User: The target is a DUF6036 domain-containing protein from the TACK group.

Target sequence: MSLDNTKLLDFLGEVDKELSRRIVVVAVGGTAMTLLKAKPSTIDVDFTIPGEFYDEFEKAKKIVNPGFRVDLFQDGAVFITMLSEDYLKKSKPIRTKLKNIQLRALNPVDIVITKIARLDERDEQDIESCIKKFKIKKSQIIKRAKAIGYSGNDEVFKGNLEIMLKKFFG

Starting minibinder: MKEEKRRKKLEAFKEIHEFVREGLEKGETFEEIRKEYKEKGLEYIDEKTFERYAKTALRYYYYRKYRGRRPF

Predicted structure:
Amino acid sequence: MSLDNTKLLDFLGEVDKELSRRIVVVAVGGTAMTLLKAKPSTIDVDFTIPGEFYDEFEKAKKIVNPGFRVDLFQDGAVFITMLSEDYLKKSKPIRTKLKNIQLRALNPVDIVITKIARLDERDEQDIESCIKKFKIKKSQIIKRAKAIGYSGNDEVFKGNLEIMLKKFFG
Amino acid sequence: MKEEKRRKKLEAFKEIHEFVREGLEKGETFEEIRKEYKEKGLEYIDEKTFERYAKTALRYYYYRKYRGRRPF
């Protein structure tokens, strides 16, 4: 099942009703791209959430009980990537009518980095879309890549990075 | 201060991922891995952070094994 922005915001609206205070929620991956209009919909619904807000969002999500999988990560973690400490500051606010959820999307360069780290067939298309839509420069990716943590084999990440940089910047 | 806190966070993230991966490679269940973590006194990280990072590691392990499928 894939979700466009209408379905994503409907889901978040239901979660919003179950919250008792303001929280910050940061969309990542394809969810972030969809909110930033870099793709029309997402199969994966993923968020990274500051640790103090994680349990409240998770509890609200369980009450809402959506018919699709929603994955939560803690405070800049996205699968095997730990983003730079300024990921929240650099993230993009998303204008919504939500009362409690302060919705943000990862900065496009951070989206690219997290997809390079995993790098499956669909990730390559997403990387290209982000680079083109947001006019991302090679130097931005190289600089940002130095600021992340990677829980896997560093040579795998470096290899993925080299391949993608060569493919899209020559 | 900030850099030391960042370094400890990254070290915890990497250590938890490695711990979970190693347990899964030995055929352990997630519950067995959780119990082993507590018994070894690796509690310099709060339990909530362990659970959240460990579940991420678990999902990634199976993502690679099943080529993008998420068994849970």

Advisor: Every structure and outcome here is a computed prediction rather than a measurement.

User: Do the binder mutations Phe13→Ala and Lys14→Ile leave binding unchanged?

Advisor: No, predicted binding falls sharply. Phe13 lies against the target's Ile80, Thr81, Met82 and Ser151, while Lys14 only grazes Tyr150 and Ser151. The mutant has no reliable pose. Losing the ring from that largely nonpolar patch is the likelier cause, though neither mutation is tested alone. The starting design remains the incumbent.

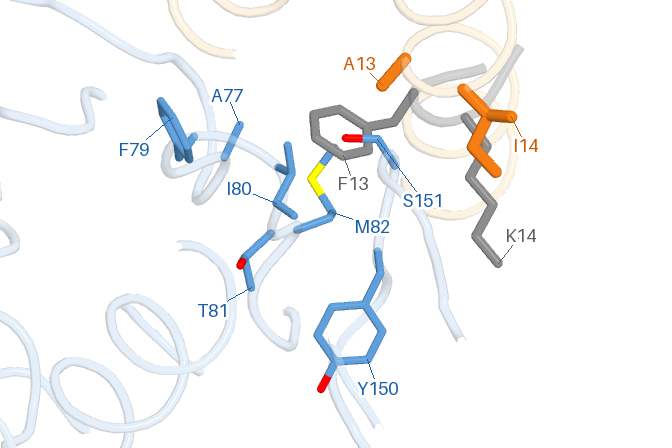
Phe13→Ala and Lys14→Ile near target Ile80, Met82 and Ser151, with old side chains gray, new ones orange and target residues blue. In every panel, a dashed line is a polar contact in that particular model; the discussion ignores those that don't recur across predictions.

User: Say what Leu10→Glu with Tyr63→Leu does to the interaction.

Advisor: It loosens the predicted interaction greatly. Glu10 keeps leucine's contacts with target Met82 and Gly149, but puts a charge in a probably unwelcoming spot. Leu63 gives up tyrosine's contact with target Arg118 and hydrogen bond to Asp120. The pose shifts, and the incumbent stays.

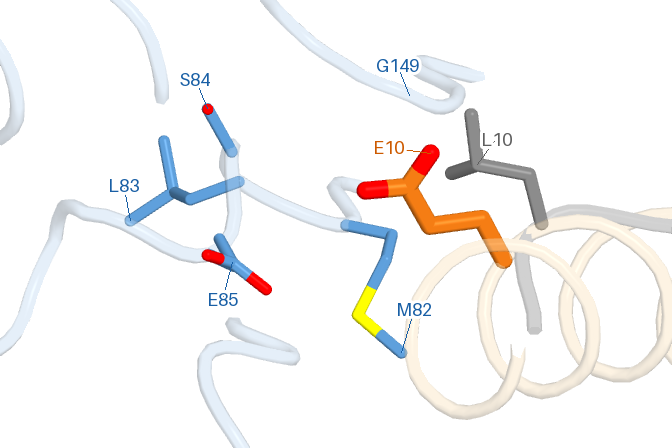
Leu10→Glu beside target Met82 and Gly149.

User: Is the Arg6→Glu, Phe13→Met mutant likely to gain or lose affinity?

Advisor: It is predicted to lose affinity, so it is dropped. Arg6 forms a salt bridge with target Glu85 and hydrogen bonds to the backbone of Leu83 and Ala147. Glu6 loses these and sets acid against acid. Met13 retains only Met82 from the ring's patch. Either change could hurt.

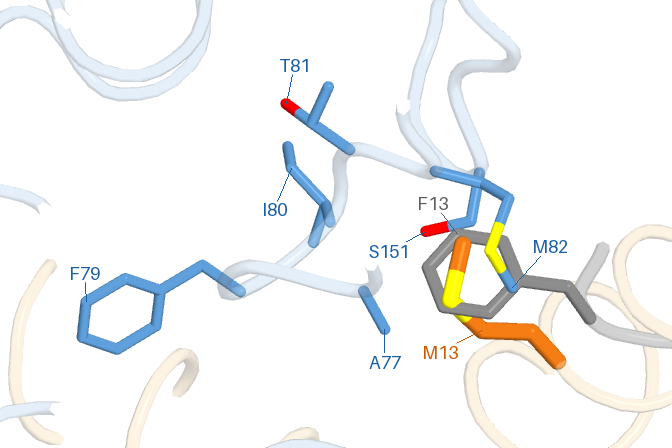
Phe13→Met near target Ile80, Thr81, Met82 and Ser151.

User: I only want mutants that improve binding. Does Thr56→Ile with Tyr63→Trp qualify?

Advisor: It doesn't; predicted binding goes down. Ile56 meets target Phe73 and Phe79 just as threonine does. Trp63 still touches target Arg118 but loses the hydrogen bond to Asp120, suggesting that tyrosine's hydroxyl is useful. Binder Arg6 also loses its bonds to Leu83 and Glu85, which clouds the cause.

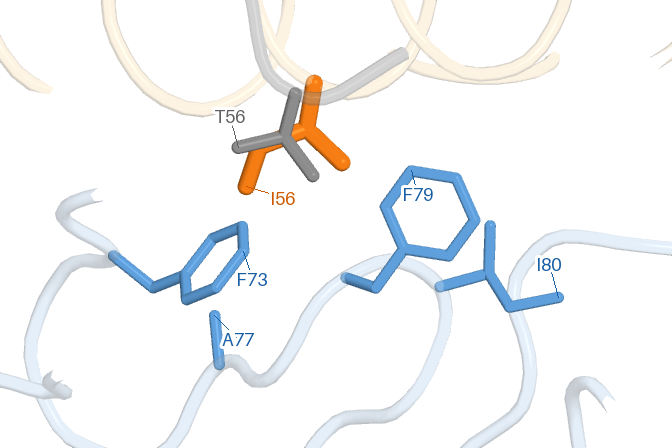
Thr56→Ile beside target Phe73 and Phe79.

User: Should the combination of Arg6→Glu, Lys9→Phe and Phe72→Leu be avoided?

Advisor: Yes, predicted binding drops steeply. Glu6 again faces the like charge of target Glu85. Lys9 forms salt bridges with target Asp75 and Glu85 and a hydrogen bond to Asp75's backbone, none of which phenylalanine can supply. Leu72, in the binder's tail, only brushes the target. This acidic patch probably loses too much polar support.

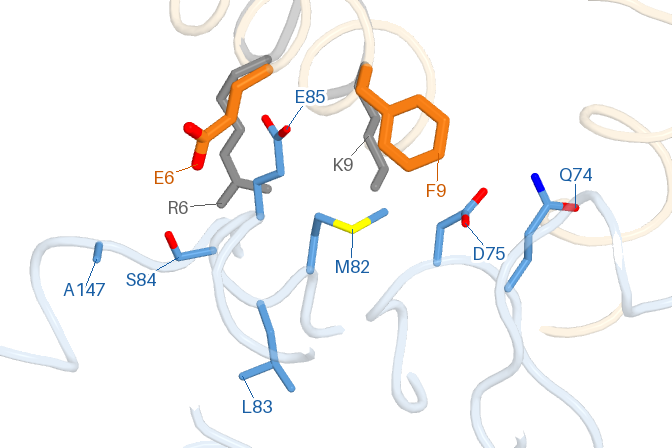
Arg6→Glu and Lys9→Phe near target Asp75, Met82 and Glu85.

User: Do Arg6→Met and Phe72→Leu leave binding unchanged?

Advisor: Yes, predicted binding is about the same, and the incumbent stays. Met6 rests against target Glu85 without arginine's salt bridge or hydrogen bonds, while Leu72 again makes little contact. Position 6 apparently can manage without a positive charge.

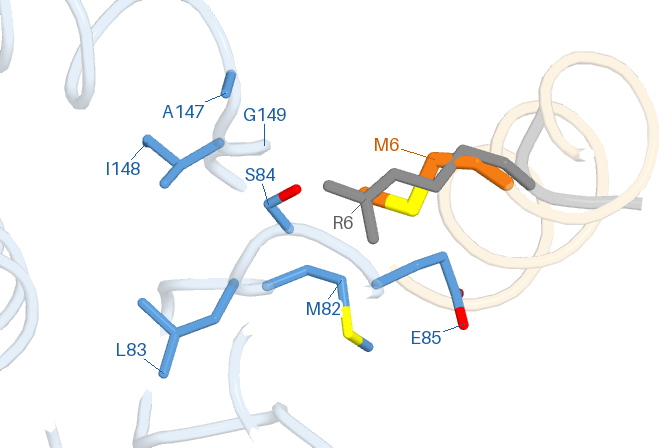
Arg6→Met near target Leu83, Glu85 and Ala147.

User: What do Phe13→Leu, His17→Trp and Tyr53→Asn do to the interaction?

Advisor: They loosen it greatly in the prediction, leaving no trustworthy pose. In the incumbent, His17 touches target Ile80 and hydrogen-bonds to Ser151, while Tyr53 and Phe13 both lean on Met82. All these rings serve the same region, so replacing them together may ruin the fit.

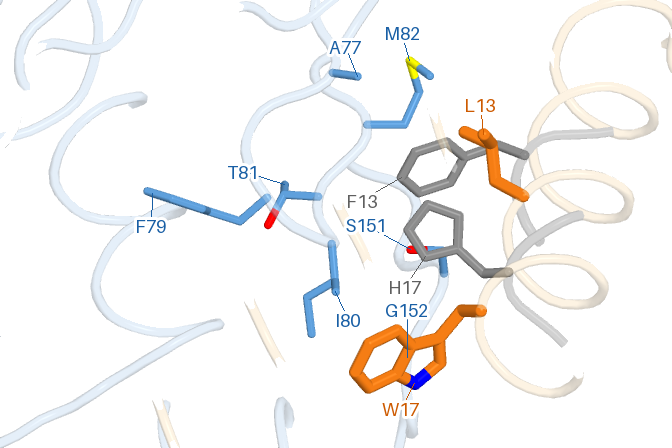
Phe13→Leu and His17→Trp near target Ile80, Met82 and Ser151.

User: Assess whether Arg52→Leu with Arg70→Asn gains or loses affinity.

Advisor: It is expected to lose affinity and isn't kept. Arg52, on the binder's third helix, forms a salt bridge with target Asp55, hydrogen-bonds to Gln74 and the Gly51 backbone, and lies against Tyr54. Leucine keeps only a nonbonded contact with Gln74. Asn70 leaves target Arg69, removing a like-charge pairing, but that relief seems too small to compensate.

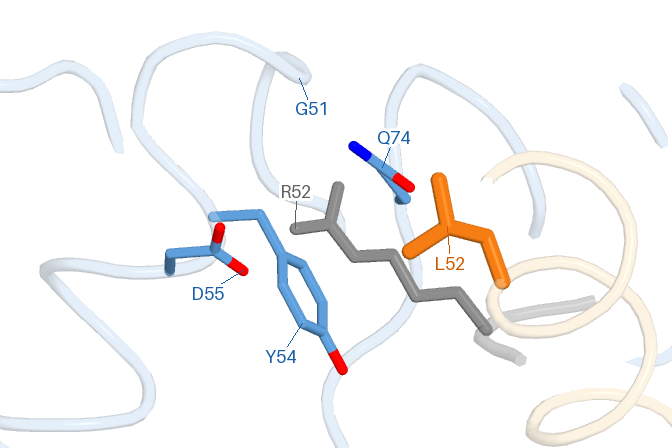
Arg52→Leu near target Tyr54, Asp55 and Gln74.

User: Does Thr49→Tyr with Arg59→Asn qualify as an improvement?

Advisor: It doesn't; predicted binding declines. Tyr49 preserves threonine's hydrogen bond to target Gln74 and adds packing there. Asn59 hydrogen-bonds to target Arg69, which arginine would repel, but forfeits the salt bridge to target Asp71. Binder Lys9 also loses its bridge to Glu85. The lost charge pairs may outweigh the gains.

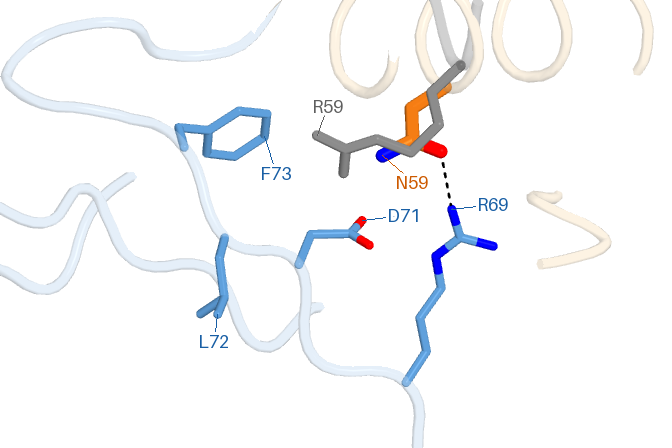
Arg59→Asn beside target Arg69 and Asp71.

User: Should Arg6→Tyr with Leu10→Val be avoided?

Advisor: No, it boosts predicted binding and becomes the incumbent. Tyr6 keeps the hydrogen bond to the target's Leu83 backbone and lies along Ser84 and Glu85. The smaller Val10 holds Met82 but releases Gly149, which binder Lys14 now reaches. The salt bridges to Glu85 disappear, so shape may matter more than charge there. The credit belongs to the pair.

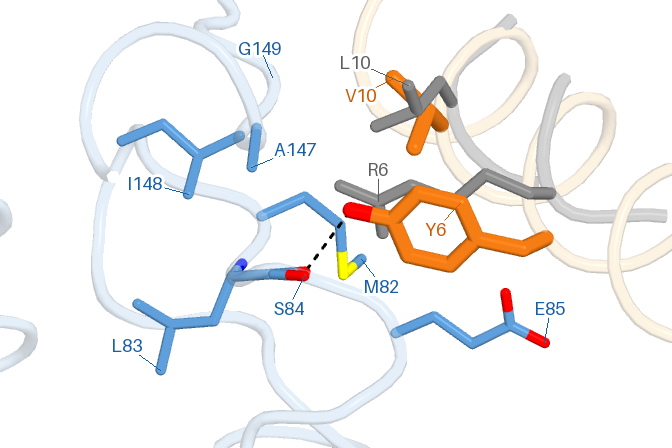
Arg6→Tyr and Leu10→Val near target Met82, Leu83, Ser84 and Glu85.

User: Do Lys9→Arg, Lys48→Leu and Tyr53→Arg leave the new incumbent's binding unchanged?

Advisor: No, predicted binding plunges. Arg9 keeps the charge but loses lysine's bonds to target Asp75. Leu48 gives up a salt bridge to target Asp55, and Arg53 trades contact with Met82 for a hydrogen bond to Gln74's backbone. Any of these losses could contribute.

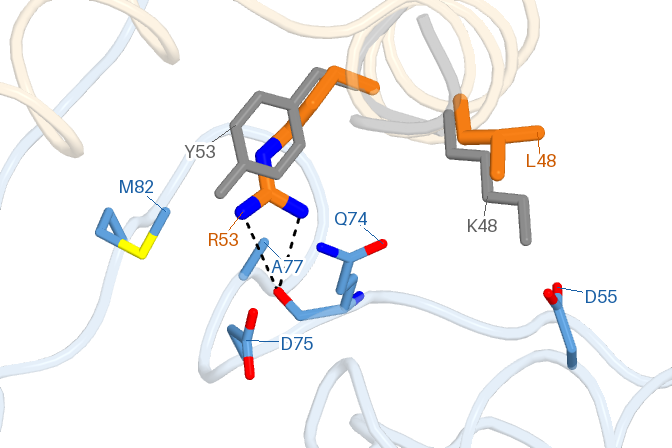
Tyr53→Arg and Lys48→Leu near target Asp55, Gln74 and Met82.

User: Say what Tyr6→Asn with Phe13→Val does.

Advisor: It severely weakens the predicted interaction, and no dependable pose emerges. The shorter side chains probably cannot cover target Leu83 to Glu85 as Tyr6 does, or Ile80 to Met82 as Phe13 does. Every mutant replacing Phe13 so far fares worse, though always with other mutations present.

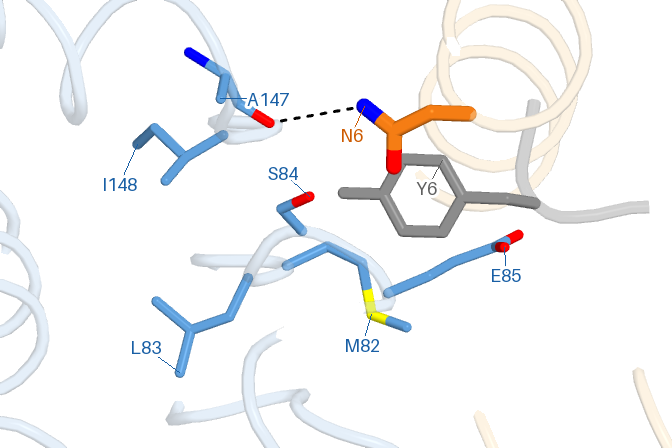
Tyr6→Asn near target Leu83, Ser84 and Glu85.

User: Is the Lys2→Ser, Glu3→Lys, Pro71→Asp mutant likely to gain or lose affinity?

Advisor: It is predicted to gain affinity, and all three mutations carry forward. The contacts don't explain why. Binder positions 2 and 3 only skim target Glu85 before and after, and position 71 makes no lasting contact. Lys3 might suit the nearby acid better than glutamate, but that is conjecture.

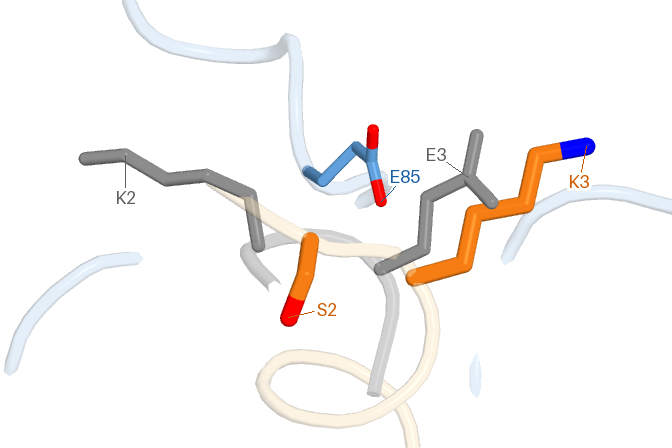
Lys2→Ser and Glu3→Lys near target Glu85.

User: Does Lys9→Met with Leu58→Ala make the cut for better binding?

Advisor: It doesn't; predicted binding goes down. Met9 touches target Asp75 but loses the salt bridge, the backbone hydrogen bond and the contact with Met82. Binder position 58 stays off the target, so the missing lysine is the likelier cause, although alanine could affect the binder's own fold.

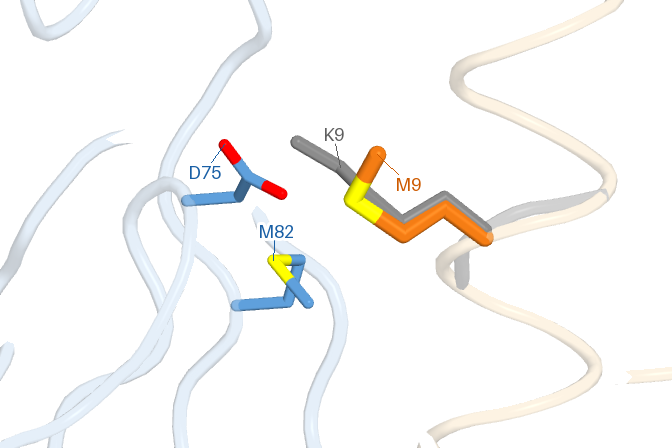
Lys9→Met beside target Asp75 and Met82.

User: Should Arg7→Lys with Ile45→Val be avoided?

Advisor: Not necessarily; the prediction is neutral. Both mutations are conservative, and neither binder position holds on to the target before or after. The incumbent is retained.

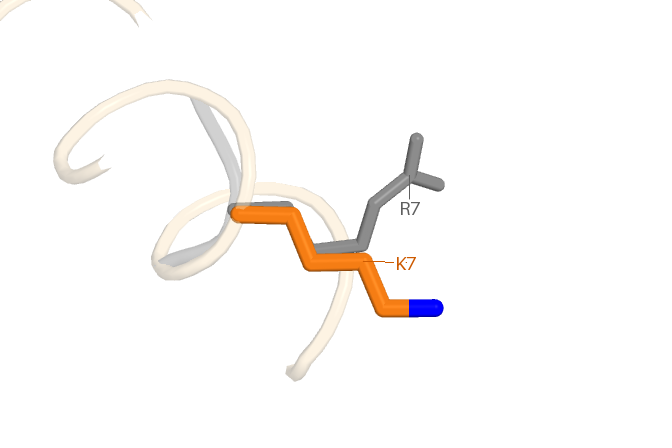
Arg7→Lys, with no target residue close enough to draw.

User: Do Tyr53→Phe, Arg59→Trp and Tyr63→Asn leave binding unchanged?

Advisor: No, predicted binding falls a long way. Phe53 keeps target Met82 and adds Ala77, but Trp59 loses the salt bridge to target Asp71, and Asn63 loses Arg118 and Asp120. The pose moves, perhaps because this end of the third helix is no longer anchored.

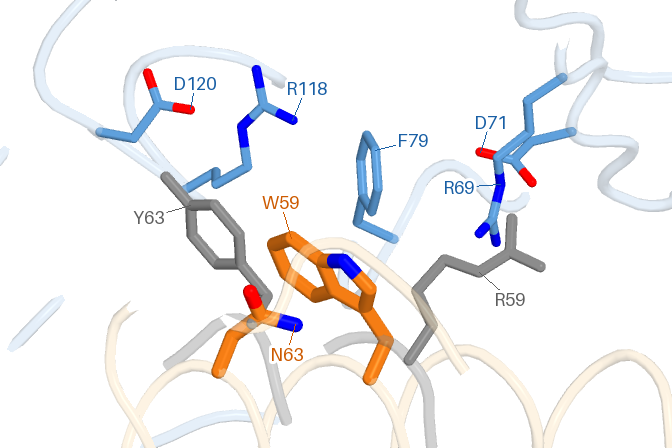
Arg59→Trp and Tyr63→Asn near target Asp71, Arg118 and Asp120.

User: What do Lys40→Val and Phe50→Gln do to the interaction?

Advisor: They tighten the predicted interaction, giving a new incumbent. Neither position, on the second and third helices respectively, engages the target before or after. Elsewhere, binder Arg64 gains a salt bridge to target Asp120, binder Thr49 settles against Gln74, and binder Asp71 reaches Val156, while Tyr63 leaves Arg118. The effect is presumably indirect, perhaps through how the helices sit together.

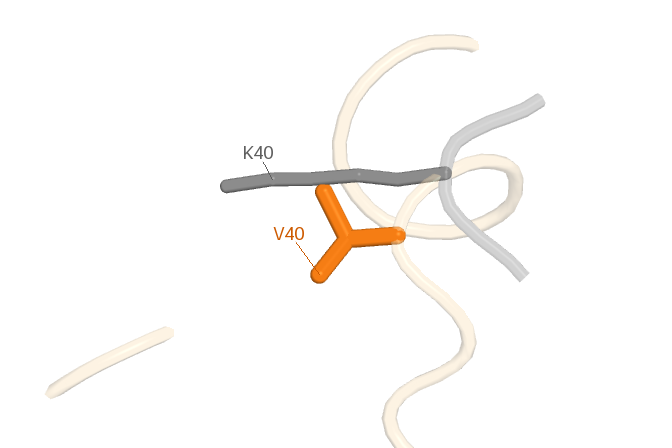
Lys40→Val, with the old binder laid onto the new pose and no target residue close enough to draw.

User: Assess whether Tyr53→Phe with Arg59→Lys gains or loses affinity.

Advisor: It is predicted to lose a great deal, so the incumbent stands. The mutated sites hardly explain this: Phe53 keeps target Met82, and Lys59 makes a salt bridge to target Asp71 that the incumbent's Arg59 now lacks. However, binder Lys9 loses its hydrogen bond to Asp75, Thr56 leaves Phe79, and Tyr63 loses its bond to Asp120. Both Tyr53→Phe mutants lose that Lys9 bond, hinting at a supporting role for the hydroxyl.

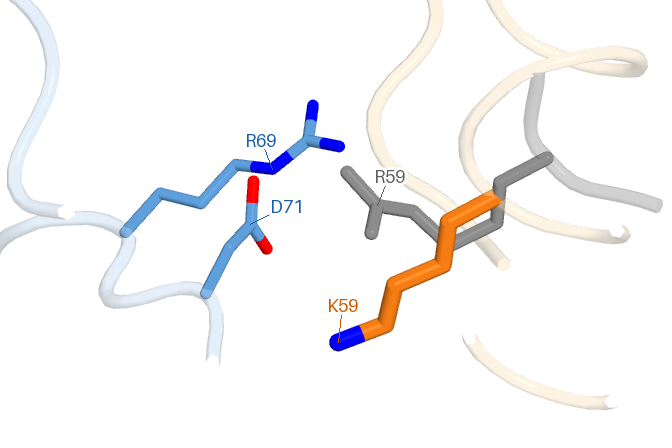
Arg59→Lys beside target Arg69 and Asp71.

User: Which design is best overall?

Advisor: The incumbent carrying Lys2→Ser, Glu3→Lys, Arg6→Tyr, Leu10→Val, Lys40→Val, Phe50→Gln and Pro71→Asp. It is predicted to bind far better than the start, with a confidently modelled interface.

Final sequence: MSKEKYRKKVEAFKEIHEFVREGLEKGETFEEIRKEYKEVGLEYIDEKTQERYAKTALRYYYYRKYRGRRDF

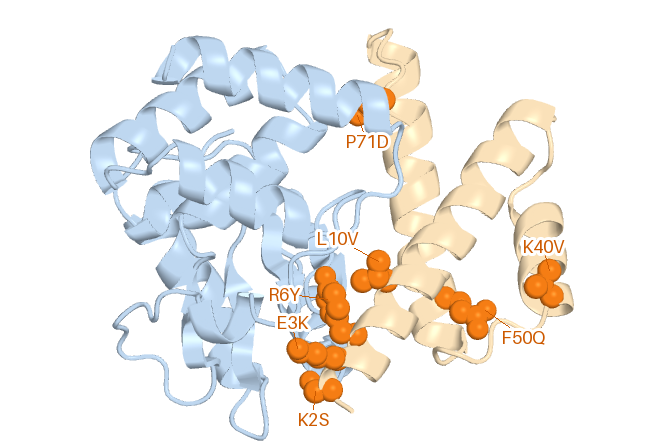
The final complex, with the target pale blue, the binder pale orange and side chains that differ from the start as orange spheres.

User: What does this target want from a binder?

Advisor: The predictions favor nonpolar and aromatic cover over the target's Phe79 to Met82 loop, supplied by binder Val10, Phe13, His17, Tyr53 and Tyr60, with His17 also hydrogen-bonding to Ser151. Around it they favor polar anchors: Lys9 for target Asp75, Lys48 and Arg52 for Asp55, and Tyr63 and Arg64 for Asp120. At binder position 6, tyrosine fits along target Leu83 to Glu85, and a positive charge seems optional.

They argue against acids at binder positions 6 and 10, and against replacing Lys9, Phe13, Arg52, Tyr53, Arg59 or Tyr63, even with similar residues where those are tried. Positions away from the interface deserve exploring too. Because every mutant combines mutations, each single-position preference remains an inference.